Substitutions in a nanobody modelled against a BolA family regulator

The target is a bacterial BolA family transcriptional regulator.

Target sequence: METKLREAFQPTRLVIENVSGRHAGHASSPGTGESHFNALVVSEHFQGKSRVLRHRMVYEVLAEEIAGPIHALSLTLLAPGED

Starting nanobody, numbered sequentially along the chain: QVQLVESVGGLVQPGDSLRLSCAASGPRADETSMAWFRQVPGKEREFVSHINAIGITKYADSVEGRFTISRDSAKRTVYLQMNTLAPEDTAAYYCAATRIFFIKDFPESDYDSWGQGTLVTVSS

Co-folded model of the target and the binder:
């Protein structure tokens, strides 16, 4: 996840937080830690882009992770100067 | 906090259609992902349908092809069009919302805002 976001967006700020341990998470996938992530991405690539378009851009970059190991993903997607 | 208000449900016959709505209010209500769950008394809430902030929809296998989730252009109201209703669709239907962009398997614990529920009864 981190490598793909860095390659796609060259973020000026990138914070990825695994929050699975903070939630009384569903054990719907027994034997594996489910992956609830919060990702903050600050990138010039988001300048002038709507929130919907920013989310779509990240969805396309992370399609494999979304289809695979990520159980839940929350996004904060900003242009520089918006944070 | 997003607040959710469901429409009135109803009593219908097998094969009928019914449309539920859920109005969302509060800060950033248009940026949430929204869903419908249902519950038969004595059972856990089960996932029915989900629409995320970019309009991607998902359905439980039991309702796919019969139910359609949609959202108005202002993204403050979600609808559930229920076609070809059967007695097994009888339940309390709940609207739910979350700021989580992507959710796998749609566990109820990932939704942090809930409506009060509305009863749909399909006569047997």
């Amino acid at each position: 996840m981190e490598t793909k976001l860095r390659e796609a967006f060259q973020p000026t700020r990138l914070v990825i937080e695994n929050v699975s341990g903070r939630h009384a998470g569903h054990a719907s996938s027994p034997g594996t830690g489910e992956s609830h992530f919060n990702a903050l991405v600050v990138s010039e690539h988001f300048q002038g882009k709507s929130r919907v378009l920013r989310h779509r851009m990240v969805y396309e970059v992370l399609a494999e992770e979304i289809a695979g190991p990520i159980h839940a993903l929350s996004l904060t997607l900003l242009a520089p100067g918006e944070d | 906090q997003v607040q959710l208000v469901e429409s009135v449900g109803g009593l219908v016959q097998p094969g009928d259609s019914l449309r539920l709505s859920c109005a969302a209010s509060g800060p950033r209500a248009d940026e949430t992902s929204m869903a419908w769950f249902r519950q038969v008394p004595g059972k856990e809430r089960e996932f029915v349908s989900h629409i995320n902030a970019i309009g991607i929809t998902k359905y439980a296998d039991s309702v796919e092809g019969r139910f359609t989730i949609s959202r108005d252009s202002a993204k403050r109201t979600v609808y559930l069009q229920m076609n070809t209703l059967a007695p097994e669709d009888t339940a309390a239907y709940y609207c739910a919302a979350t700021r989580i962009f992507f959710i796998k398997d749609f566990p109820e614990s990932d939704y942090d805002s809930w409506g009060q529920g509305t009863l749909v009864t399909v006569s047997s």

All structures and effects on binding described here are computed, and none has been measured.

The first design makes F101V and K104F in CDR3 of the starting nanobody, which has no reliably modelled position on the target. The result is a poorer predicted binder. Its position is equally uncertain, so contacts offer no explanation, and the starting sequence remains the template.

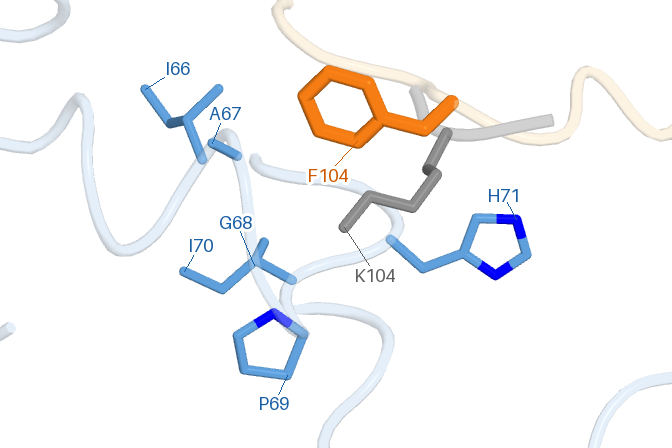
K104F beside target residues I66 to H71, with the old side chain gray, the new one orange and the target blue. Dashes in these pictures mark polar contacts in a single prediction; some don't hold up in repeat predictions, and the text doesn't count them.

I103M changes another CDR3 residue whose contacts are unknown. This substitution is expected to enhance affinity and is carried forward. The complex can now be modelled, with M103 grazing target H71 and A72. Such light contact explains little, although unbranched methionine may let the loop settle more easily.

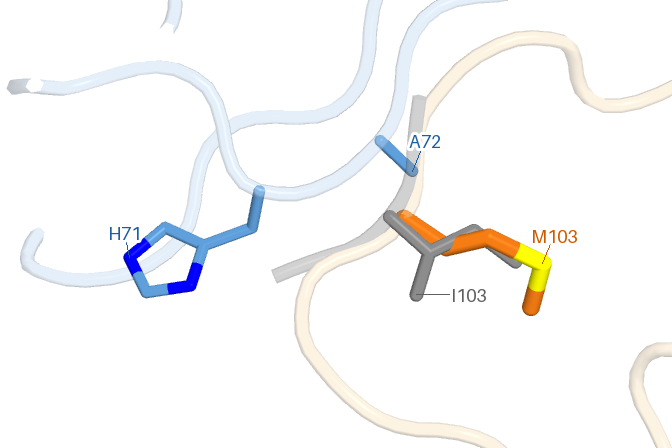
I103M with target H71 and A72.

R28N in CDR1 removes a positive charge near target R51, while P107Y in CDR3 replaces a proline resting on target H26. Predicted affinity is essentially unchanged, and the template stays. N28 only brushes R51, as Y107 does target H26 and S28, so any relief of repulsion may be offset by looser packing.

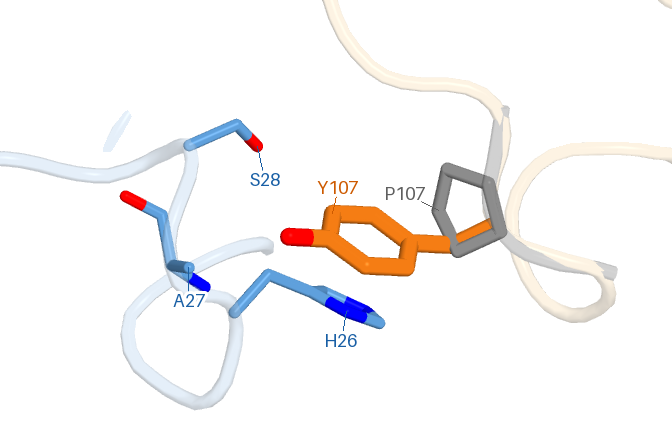
P107Y with target H26, A27 and S28.

F101P and F102Y alter neighbouring CDR3 residues whose backbones hydrogen-bond to target L73, in a strand. F101 also lies against target H55, Y59 and L75, and F102 against I66 and I70. The design is a far poorer predicted binder and cannot be placed reliably. Proline has no amide hydrogen and may disrupt the backbone pairing, though F102Y could contribute too.

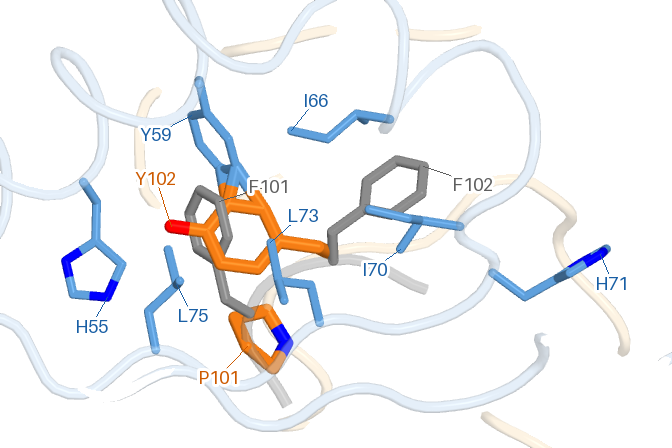
F101P and F102Y with target H55, Y59, I66, I70, L73 and L75.

A29V in CDR1 and G55D in CDR2 affect nanobody residues with no lasting target contact. Together they are expected to enhance affinity, and both enter the template. Neither new residue holds on to the target, leaving the gain unexplained by contacts.

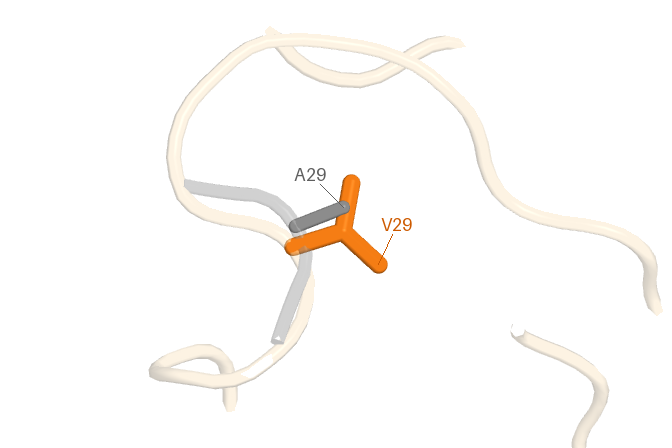
A29V, with no target residue near enough to draw.

T32L in CDR1 and D105S in CDR3 likewise replace residues that make no persistent contact. This design is a better predicted binder and becomes the template. L32 stays clear of the target, while S105 hydrogen-bonds to target H71 and nanobody F102 loses its packing against I70. The new bond is a plausible cause, but neither substitution is tested alone.

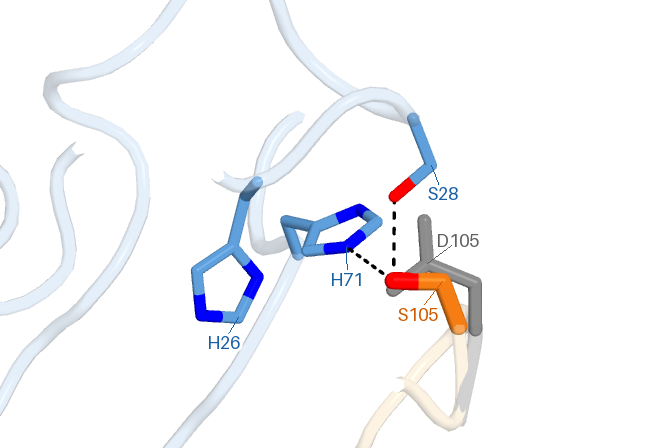
D105S with target H26, S28 and H71.

R28L replaces the arginine that now leans on target R51 despite their like charges. No real change in affinity is expected, and the template keeps R28. Leucine lies against R51 as well, suggesting that the repulsion costs little here.

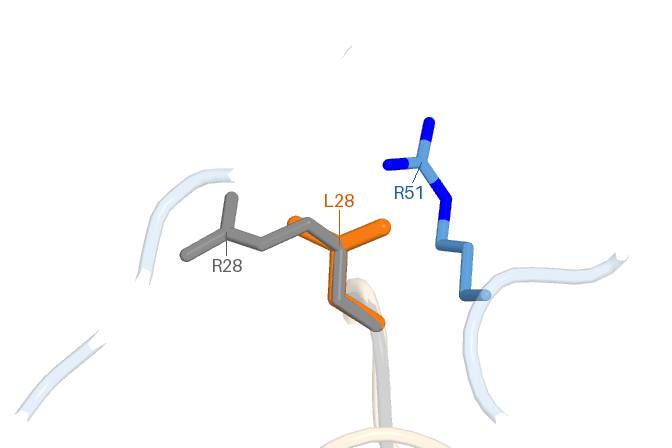
R28L with target R51.

E31L removes a CDR1 glutamate that contacts target R51 and H55 and forms a salt bridge with R51. It accompanies F102Q, at the residue touching target I66 and pairing with L73. The design is a comparable predicted binder and is not adopted. L31 keeps both neighbours and adds target V52, while nanobody D30 takes over the salt bridge, perhaps compensating. Q102 retains the old contacts, and nanobody K104 exchanges a hydrogen bond to the target backbone at I70 for one at A67.

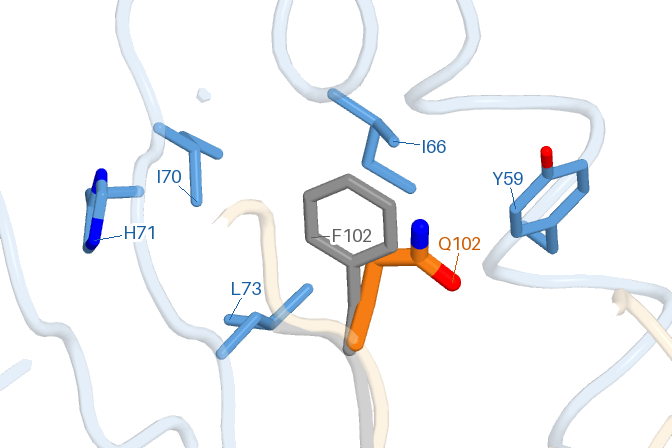
F102Q with target Y59, I66, I70, H71 and L73.

E31M changes the same salt-bridging glutamate, and F101Q the ring lying against target H55, Y59 and L75. The pair is expected to reduce affinity greatly. M31 still meets R51 and H55, and D30 again supplies the salt bridge. Q101 keeps H55 and the backbone pairing but loses Y59 and L75, while K104 loses its bonds to target I66 and I70. Since the design with L31 fares adequately, lost aromatic packing at 101 is the likelier cause.

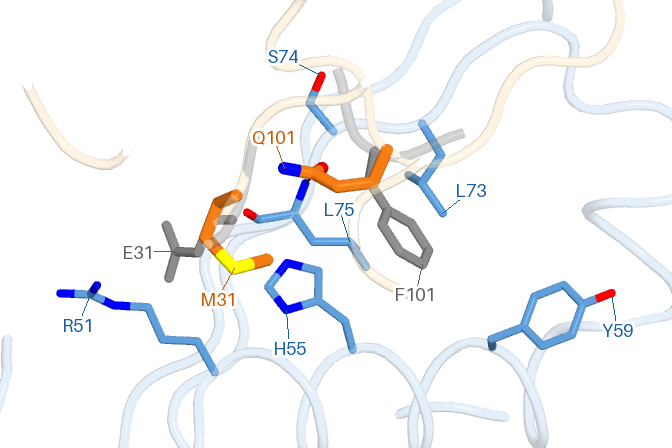
E31M and F101Q with target R51, H55, Y59, L73 and L75.

F101R puts a charge in place of that ring, and S105T enlarges the serine bonded to target H71. A much poorer predicted binder results. R101 reaches H55 and L75 but not Y59, T105 merely grazes H71, and K104 again loses its bonds to I66 and I70. Nanobody F102 gains contact with H55 and Y59, suggesting that the loop shifts around a residue ill suited to this largely nonpolar site.

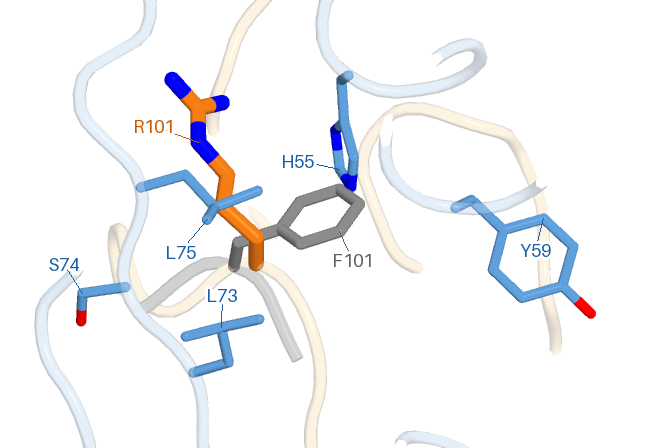
F101R with target H55, Y59, L73, S74 and L75.

R28L returns with D30E in CDR1 and D112G in CDR3. R28 lies against target R51, D30 only skims R51 and V52, and D112 has no stable contact. The combination is expected to enhance affinity and becomes the template. L28 and the longer E30 both rest on R51, while G112 stays off the target. R28L alone is neutral, so the gain presumably needs at least one of its partners, perhaps through glutamate's greater reach.

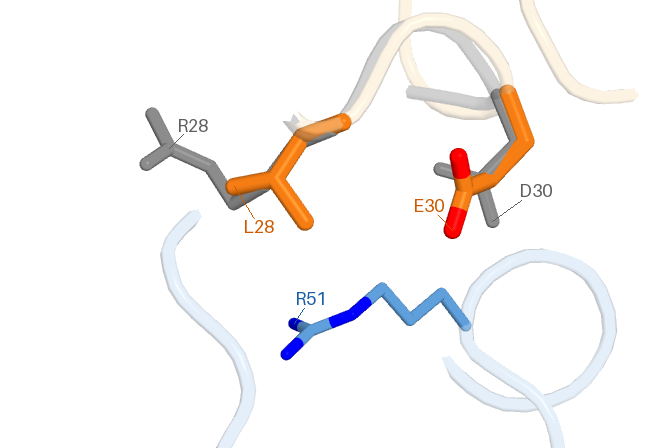
R28L and D30E with target R51.

I56M changes a CDR2 residue lying against target Y59. With it come F102V, at the residue contacting target I66 and L73, and D110S, at a CDR3 position without steady contact. Predicted affinity holds level, and the template is retained. M56 and V102 reproduce the old contacts, and S110 adds none.

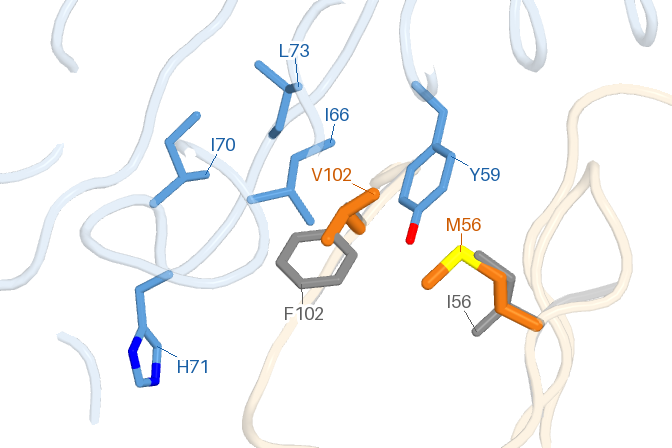
I56M and F102V with target Y59, I66, I70, H71 and L73.

L28R restores arginine where leucine meets target R51. Alongside it, I54T replaces a CDR2 residue nestled against the target helix at H55, R56 and Y59, and S109A a CDR3 residue skimming target H26. Affinity is expected to fall sharply, and no dependable complex emerges. Earlier templates accommodate R28, so suspicion falls on the smaller, more polar T54, although it is not isolated.

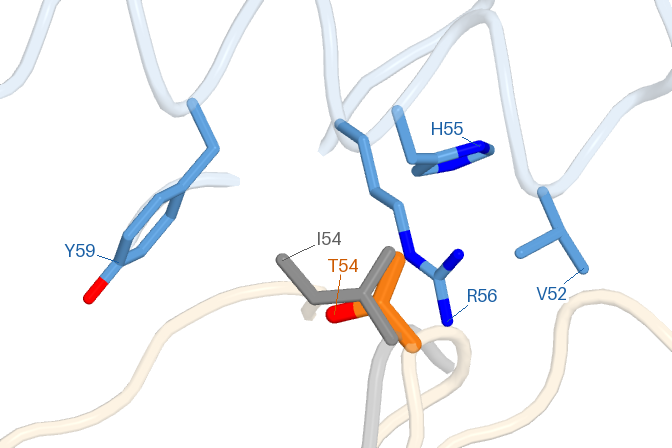
I54T with target V52, H55, R56 and Y59.

I56M and F102V, at the residues facing target Y59 and I66 respectively, are next combined without D110S. This design is a poorer predicted binder. The same contacts persist, including backbone pairing with L73, so they do not account for the loss. The comparison suggests that D110S offsets a cost of this pair.

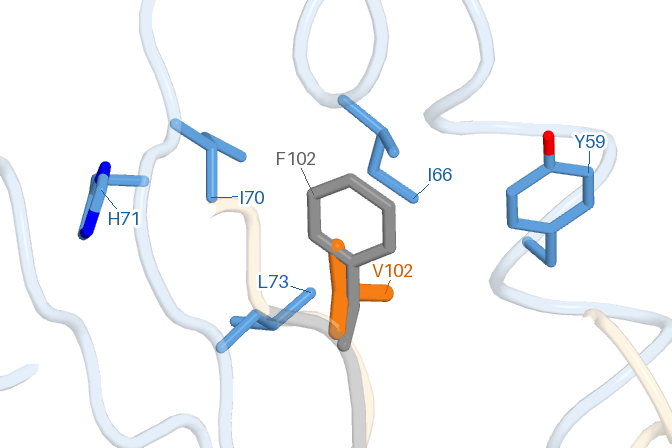
F102V with target Y59, I66, I70, H71 and L73.

F101L puts an aliphatic side chain in place of the ring against target H55, Y59 and L75, while M103I reverts the methionine brushing H71 and A72. The design is expected to reduce affinity severely, and its placement becomes uncertain. Leucine may fill the site inadequately, but undoing the favourable I103M could also be responsible.

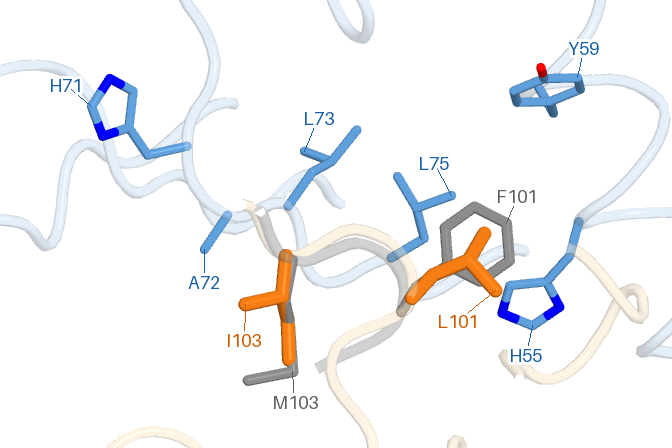
F101L and M103I with target H55, Y59, H71, A72, L73 and L75.

I56M is then made alone, at the isoleucine touching target Y59. It leaves predicted affinity about the same and is not kept. Methionine maintains the contact, and nanobody F102 regains target I70. This tolerance points to F102V as the costly member of the earlier pair, at least when M56 is present.

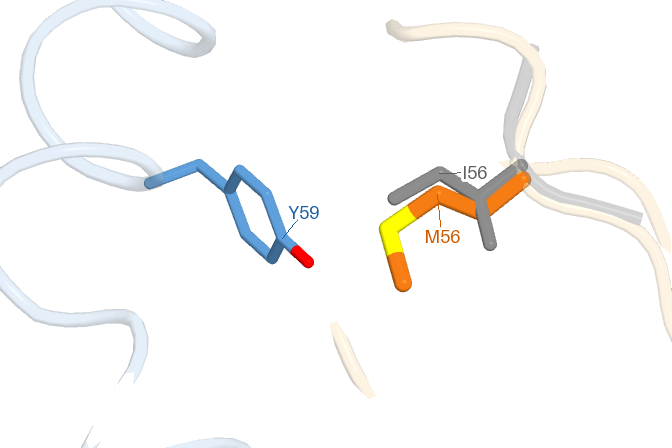
I56M with target Y59.

M34I alters a CDR1 residue without sustained target contact. The design is neither a better nor a poorer predicted binder, and the template stands. I34 also stays away from the interface, consistent with the lack of effect.

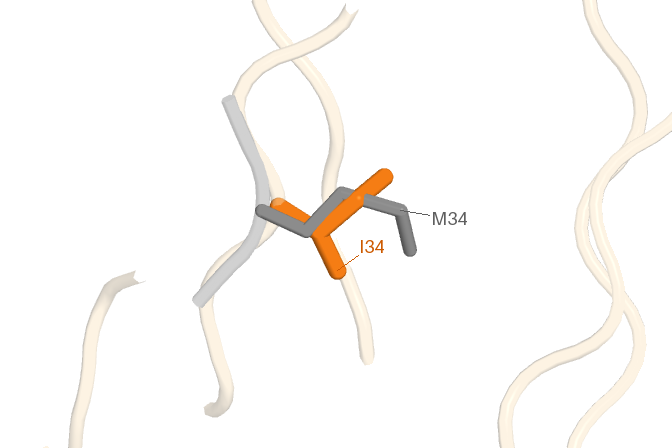
M34I, with no target residue near enough to draw.

The best design overall carries R28L, A29V, D30E, T32L, G55D, I103M, D105S and D112G. It is a far better predicted binder than the starting nanobody, and its interface is modelled with confidence.

Final sequence: QVQLVESVGGLVQPGDSLRLSCAASGPLVEELSMAWFRQVPGKEREFVSHINAIDITKYADSVEGRFTISRDSAKRTVYLQMNTLAPEDTAAYYCAATRIFFMKSFPESDYGSWGQGTLVTVSS

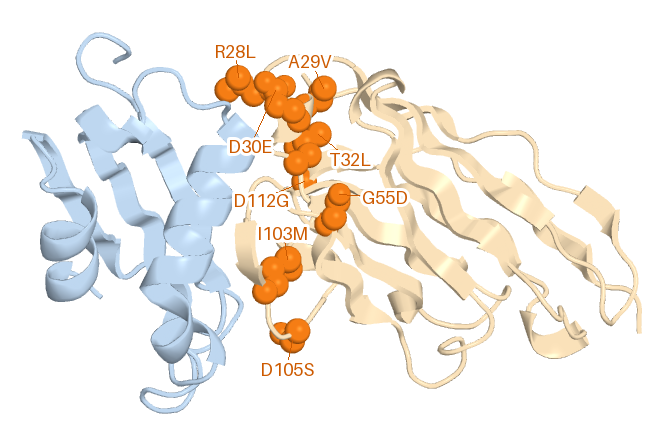
The final complex, with the target pale blue, the nanobody pale orange and the substituted side chains as orange spheres.

The predictions favour a CDR3 that pairs its backbone with the target strand at L73, through residues 101 and 102, and places phenylalanine at 101 against target H55, Y59 and L75. Every design replacing F101 fares worse, although each carries another substitution. Position 102, beside target I66, is more permissive, with glutamine tolerated in one combination and valine possibly costly. Nearby, nanobody I100 covers target A72, and K104 hydrogen-bonds to the target backbone at I66, G68, I70 and H71. Methionine is preferred to isoleucine at 103, and serine is the best-supported choice at 105.

Along the target helix, the predictions favour nonpolar side chains in CDR2, with isoleucine at 54 and isoleucine or methionine at 56. Target R51 is best met by CDR1 leucine at 28 and glutamates at 30 and 31, with an acidic residue available for a salt bridge. The changes to avoid are smaller, polar or charged residues or proline at 101, a return to isoleucine at 103 and, more tentatively, a small polar residue at 54.